The target is the bacterial crossover junction endodeoxyribonuclease RuvC.

Target sequence: MRVLGIDPGIARLGWGVILEVSGEVKPIAYGCFTTDKRFQDDQRLQKLFSQINKVIKKYQPEVLAIEDLFFAANAKTALQVGQARGIVLLAAALAGLKVNSYTPLKIKLSLVGYGRAEKYQVQQMVETLLRIKEKIKIDDTADALAVALTHCYLYKLEQKLK

Starting nanobody, numbered sequentially along the chain: QVQLQESGGGLVQAGGSLRLSCVASGRTEGVPVWVWFRQAPGKERKFVAAIRGKHTVYAESVKGRFTISRDNAKNTVHLQMNSLKPEDTAVYYCHSVDLLTDEDYWGKGTQVTVSS

A model of the two together, with the target as the first chain:
């Protein structure tokens, strides 16, 4: 199963593609897209949409795993995150991907076992689970991989209990 | 329902070692991650270490000194604590979450006291 994980944002959009086979996971590709704030939001969103479609075409994921948008204290950026999330969902729908959303709480519980896990703890678990030797320097990339891993493990756990 | 019971705490001199155990009973199929926390008097409970299968994460304050491990056959999680310092003095708690129900499970804790 190939899973595309996305951490949506207009300025930075984290992405990662993970292969899962029989409970074993490995990274296929990952990165972070950025946009230039000198451009209008519609132009920035168009660029992200194009880049996401290229990732989907190149890596052929079957599933999108995306972080759920909850009302946060940072309401100013919530609208921009929602816009970025919307074009990701559209790209996934056009490509026929199955879509799954996960809350930050669920991601932390799934990977570290603690709902208030710190970002560095999640990143360390992502790196060890995927056997990534170089530290992931961009938080958005690590978060995208984290949501993809969360899908792989919750899917596996649900299948095991059927 | 998961029930957790810690053991292995006690009084130890600085530089010494202790091995904590946490025995899980009940239905654990929904619990992939096992966690140790500690709480010093008057302080908030703090993360120590987690284990997911054979993969581990540690708090920076314990990295290199503590080792978390799991014995699947005995449904037991261990915390090997070496080079203990007075600042490691705390009640140590075993913790898990069932990911299908989101239910939290805590042990009653075991006291670790490190004297200077």

All structures and binding effects here are computed rather than measured, and they may be mistaken.

The first variant modeled is Y58W, and it appears to enhance binding. Both the old and the new ring at this CDR2 position only graze the target's Tyr120 and Gln124. Elsewhere, the binder's Ala50 leaves target Val112, and its Lys54 approaches the like-charged target Arg131. These contacts do not explain the gain, but Trp58 is carried forward.

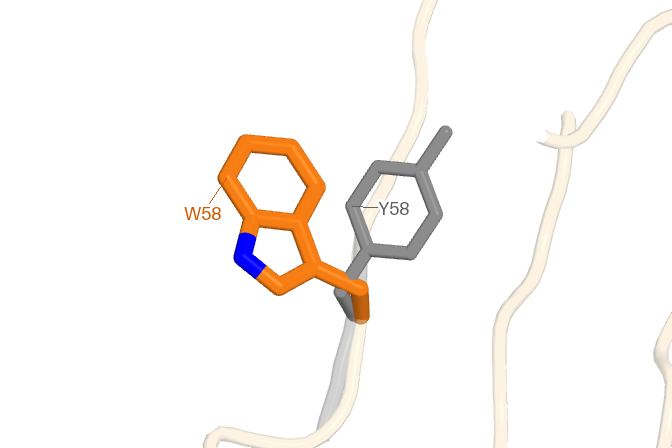
Y58W, with the old side chain in gray and the new in orange; target residues, blue in these close-ups, are too distant to be drawn here. Here and below, any dashes link polar atoms that lie close in one sampled model; the text counts only contacts that most of the models share.

The way I see it, V35G/R52V is a predicted loss for binding. In CDR1, Gly35 gives up valine's packing on target Gly113. In CDR2, Val52 touches target Ser110 and Tyr153 but lacks arginine's hydrogen bond to the Ser110 backbone and its reach to Met125 and Leu129. The whole pose shifts, and neither substitution can be blamed alone.

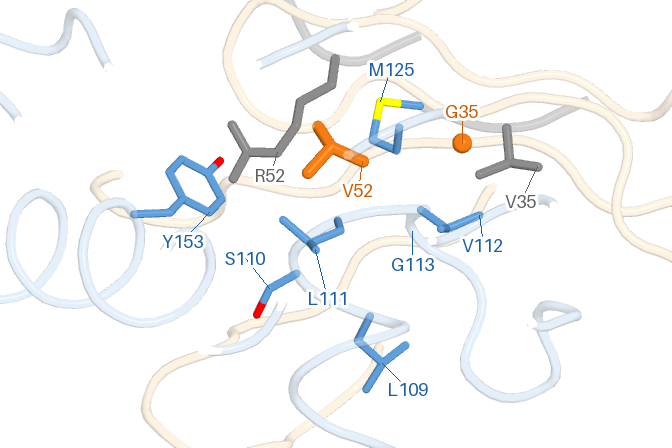
V35G/R52V, with target residues including Ser110, Gly113, Met125 and Tyr153.

Once W58Y/L100V is introduced, the predicted interaction weakens. Position 58 stays marginal, while in CDR3 the shorter Val100 keeps target Leu157 but no longer reaches Leu161. The binder's His55 also loses a hydrogen bond to target Thr128. Thinner hydrophobic cover may contribute, although the pair also undoes the earlier gain.

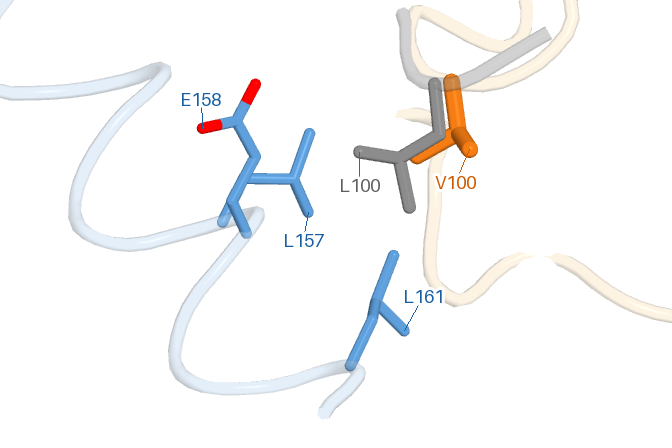
L100V beside target Leu157, Glu158 and Leu161.

Modeling V57M/H95N suggests greatly impaired binding. Met57 in CDR2 packs on the same target residues as valine: Gln121, Gln124 and Met125. Asn95 in CDR3 loses histidine's hydrogen bond to the backbone of target Gly113, and the binder's His55 loses its hydrogen bonds to target Thr128. The missing polar anchors are a plausible cause.

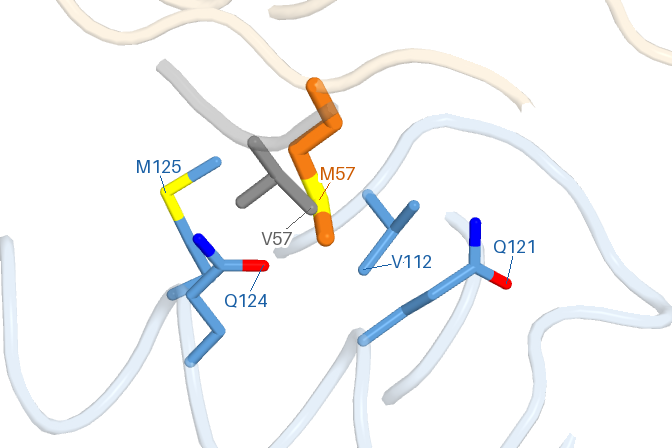
V57M among target Val112, Gln121, Gln124 and Met125.

I read V57I as a predicted gain for binding. Isoleucine keeps valine's three partners and adds target Val112, although the binder's His55 loses a hydrogen bond to target Thr128. One extra carbon on the same branched shape probably fills the space between the target's helical residues better. Ile57 joins Trp58 in the best design so far.

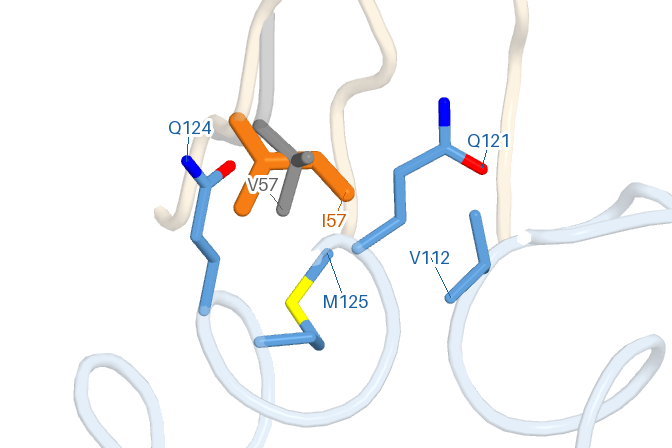
V57I with target Val112, Gln121, Gln124 and Met125.

With I57Y/V97A in place, the modeled interaction weakens sharply. Tyr57 retains only target Met125, which the binder's Arg52 now stops touching. Ala97 in CDR3 still packs on target Leu109, and the binder's Glu29 picks up target Leu161. The lost contacts cluster around position 57, suggesting that a large ring fits poorly there.

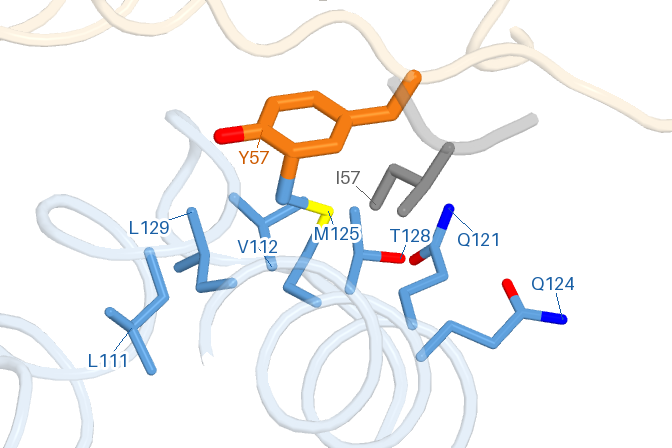
I57Y, with target residues including Val112, Gln121, Gln124 and Met125.

The variant modeled here is R52G, and it appears to impair binding severely. Arg52 bonds to the backbone of target Ser110 and lies against Met125, Leu129 and Tyr153. With glycine, the binder cannot be placed reliably, so there are no new contacts to read. Removing the side chain altogether may leave CDR2 too flexible.

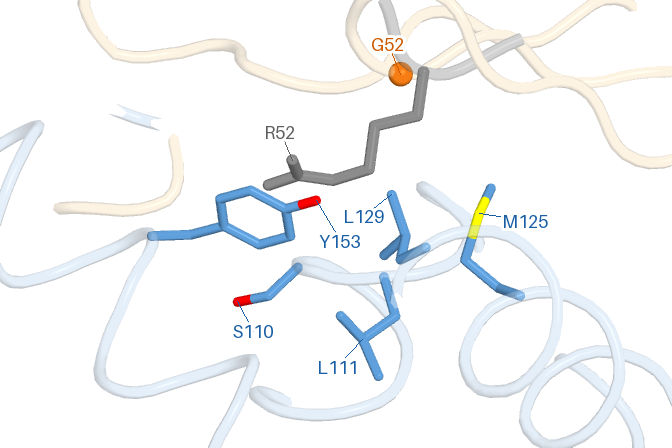
R52G near target Ser110, Leu111, Met125, Leu129 and Tyr153.

As I see it, L99F is a large predicted loss. This CDR3 position keeps its backbone hydrogen bond to target Lys106 and its packing on Ser110 and Leu154. The ring adds packing on Lys106 and Leu157 but leaves Leu109. Since both side chains are hydrophobic, I infer that shape matters, with branched leucine fitting these helices better than a flat ring.

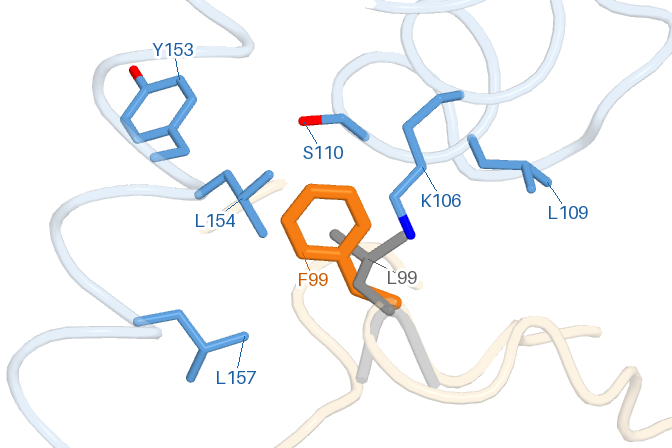
L99F among target Lys106, Leu109, Ser110, Leu154 and Leu157.

Once R52W is introduced, the computed interaction weakens greatly. The model finds no dependable placement for the binder, so nothing can be said to replace arginine's contacts around target Ser110, Met125 and Tyr153. A rigid indole may be too bulky for a space that a slender, flexible chain can thread.

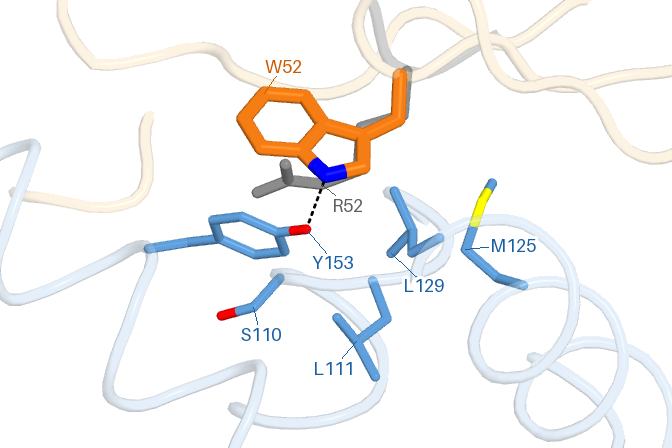
R52W near target Ser110, Leu111, Met125, Leu129 and Tyr153.

What is modeled in this case is H55A/D104E, and it appears to enhance binding. Ala55 in CDR2 still packs on target Thr128 and Leu129 without histidine's hydrogen bond to the Thr128 backbone, so that bond seems dispensable. Position 104 in CDR3 has no steady target contact before or after. The contacts leave the gain unexplained, and both substitutions are carried forward.

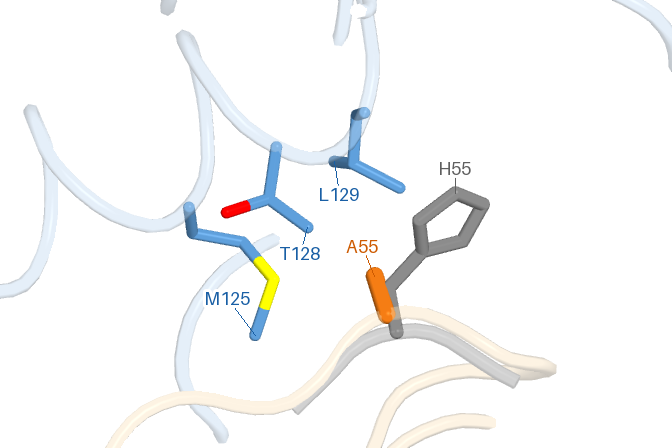
H55A beside target Met125, Thr128 and Leu129.

To my eye, L99F/L100S is a heavy loss for predicted binding. Phe99 again trades target Leu109 for packing on Lys106 and Leu157, while small, polar Ser100 merely brushes Leu157 and Leu161. Uncovering those leucines is probably unfavorable, but L99F alone already costs a great deal, so serine's share is unclear.

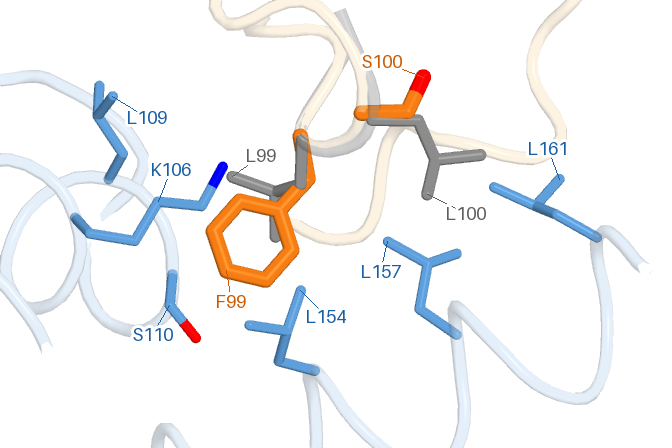
L99F/L100S, with target residues including Lys106, Leu109, Leu157 and Leu161.

When W58N/L99R goes in, the predicted interaction weakens. Asn58, like tryptophan, hardly meets target Gln124. Arg99 keeps target Leu109 but loses Ser110, Leu154 and the backbone hydrogen bond to Lys106, and it brings a positive charge close to that lysine. Repulsion and lost packing are the likeliest explanation.

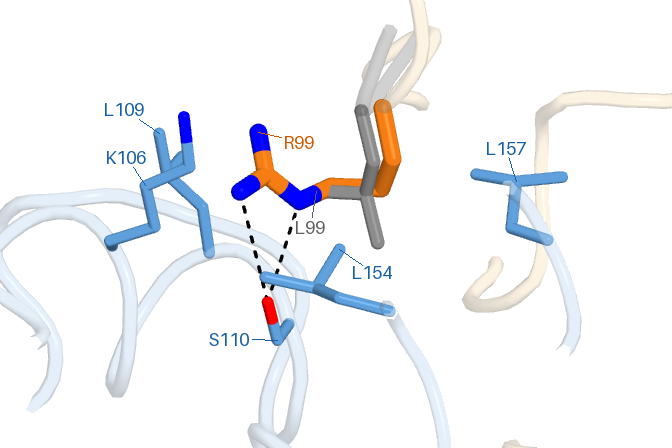
L99R among target Lys106, Leu109, Ser110, Leu154 and Leu157.

Modeled on its own, W58Y appears to leave binding about the same. Either ring only skims target Gln124. The earlier advantage of tryptophan therefore seems to depend on the surrounding sequence. Trp58 stays.

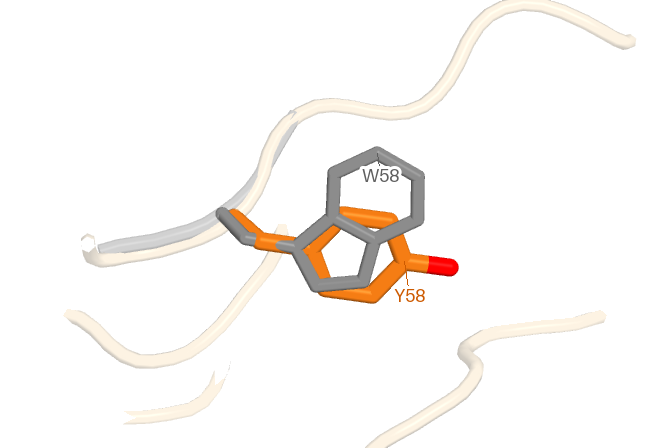
W58Y, with no target residue near enough to be drawn.

The way I see it, T56A is a non-event for predicted binding. Threonine and alanine at this CDR2 position both make only glancing contact with target Thr128, so the hydroxyl probably has little to offer. Thr56 is kept.

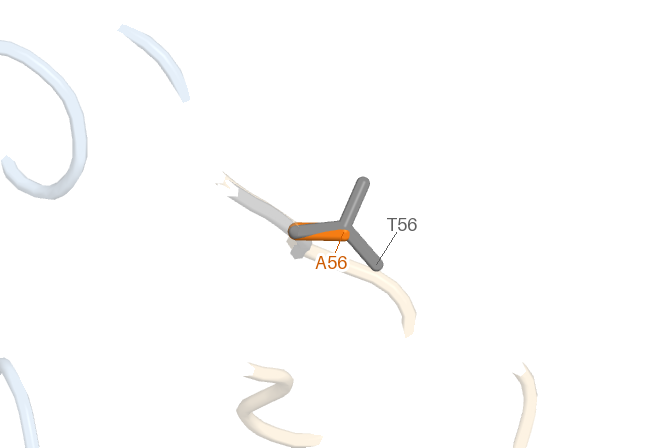
T56A, with no target residue within drawing distance.

Once R52S is introduced, the modeled interaction persists almost unaltered. Serine keeps only target Met125, giving up the Ser110 hydrogen bond and packing on Leu111, Leu129 and Tyr153, while the binder's Val33 picks up Leu111. Arginine's contacts thus look dispensable, at least in this background. Serine may avoid both glycine's flexibility and tryptophan's bulk, though the contacts do not settle this. Arg52 remains.

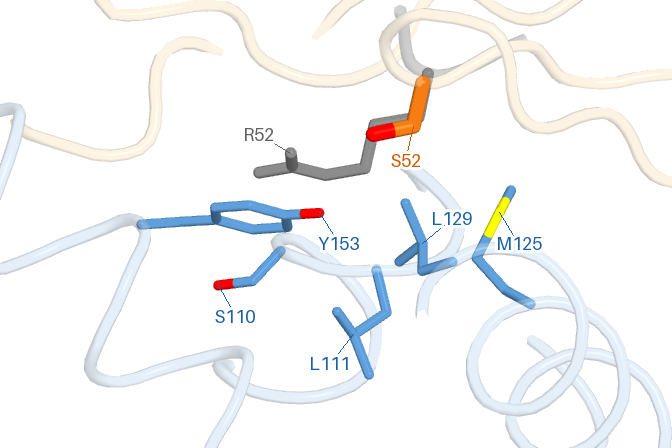
R52S near target Ser110, Leu111, Met125, Leu129 and Tyr153.

Here the model is of L99H/D102L, which appears to impair binding. His99 packs on target Ser110, Leu154 and Leu157 but loses Leu109 and the backbone hydrogen bond to Lys106. Leu102, also in CDR3, exchanges aspartate's salt bridge with Lys106 for packing on Leu109. The target lysine loses both polar partners, which plausibly outweighs the new packing.

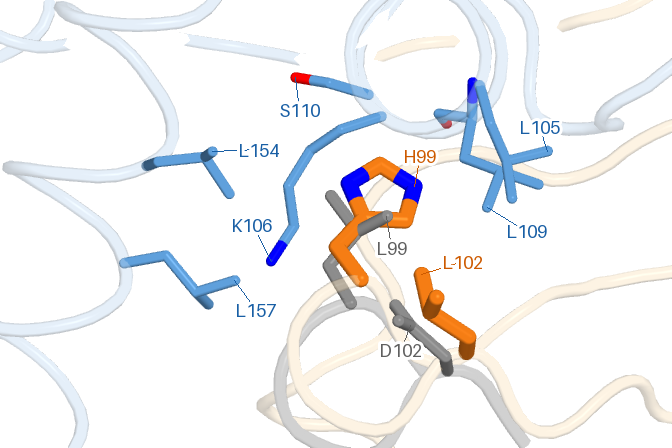
L99H/D102L, with target residues including Lys106, Leu109, Leu154 and Leu157.

I take W34F/V97A as a predicted gain. Position 34 in CDR1 has no steady target contact with either ring, and Ala97 largely withdraws from target Leu109 and Gly113. Meanwhile the binder's Glu29, His95 and Leu99 gain packing on target Leu161, Tyr114 and Leu157, respectively. The smaller side chains may let the loops settle closer, though neither can be credited alone. Both enter the best design so far.

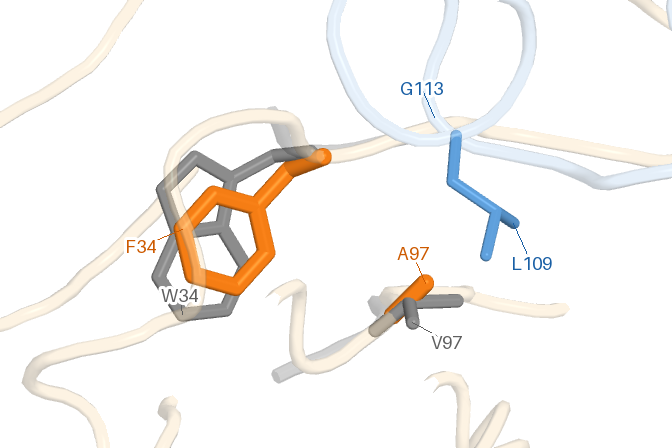
W34F/V97A with target Leu109 and Gly113.

With T56A/L100I introduced, the computed interaction holds roughly steady. Position 56 still only brushes target Thr128, and Ile100 covers Leu157 and Leu161 as leucine does, consistent with their similar size. The binder's Glu29 leaves target Leu161 and its Arg52 leaves target Leu111, at no evident cost. Neither substitution is kept.

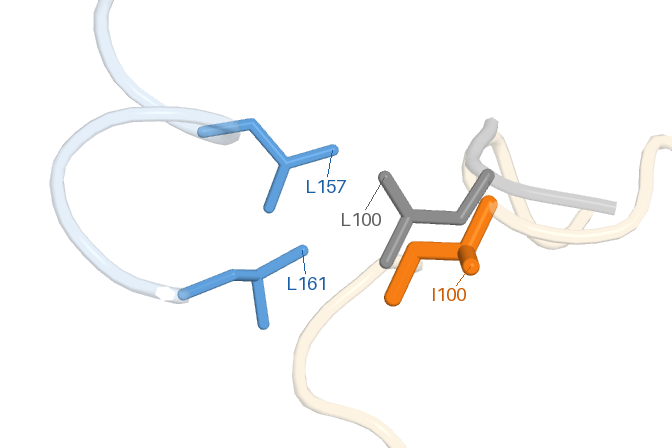
L100I against target Leu157 and Leu161.

The best design overall carries W34F/H55A/V57I/Y58W/V97A/D104E. It is predicted to bind far better than the starting nanobody, and its interface is modeled with confidence.

Final sequence: QVQLQESGGGLVQAGGSLRLSCVASGRTEGVPVFVWFRQAPGKERKFVAAIRGKATIWAESVKGRFTISRDNAKNTVHLQMNSLKPEDTAVYYCHSADLLTDEEYWGKGTQVTVSS

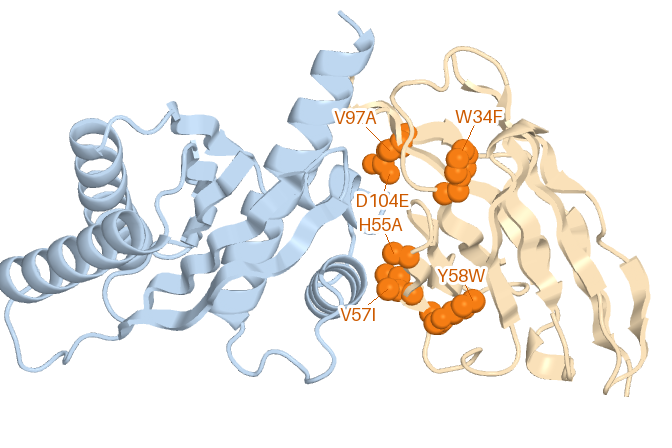
The final complex, with the target in pale blue, the binder in pale orange and the side chains that differ from the start as orange spheres.

The predictions favor a binder that covers the target's helical leucines with branched aliphatic side chains from CDR3. Position 99 does best as leucine, lying on target Leu109, Leu154 and Leu157, and position 100 as leucine or isoleucine, spanning Leu157 and Leu161. Target Lys106 is best met by the backbone at 99 and an acidic Asp102. The target's loop from Gly113 to Gly115 takes backbone hydrogen bonds from His95 and, in the final model, Glu104, while framework Phe37 and Phe47 pack on its Tyr114.

In CDR2, the models prefer isoleucine at 57, against target Gln121, Gln124 and Met125. Alanine suffices at 55, position 56 accepts threonine or alanine, and either tryptophan or tyrosine serves at 58 in the later background. Position 52 takes arginine or, in the one setting tried, serine.

The predictions argue against glycine or tryptophan at 52 and phenylalanine at 99. Less certainly, because these come only in pairs, they also disfavor tyrosine at 57, a short side chain at 100, a positive charge beside target Lys106, and giving up the polar contacts of His95 or Asp102.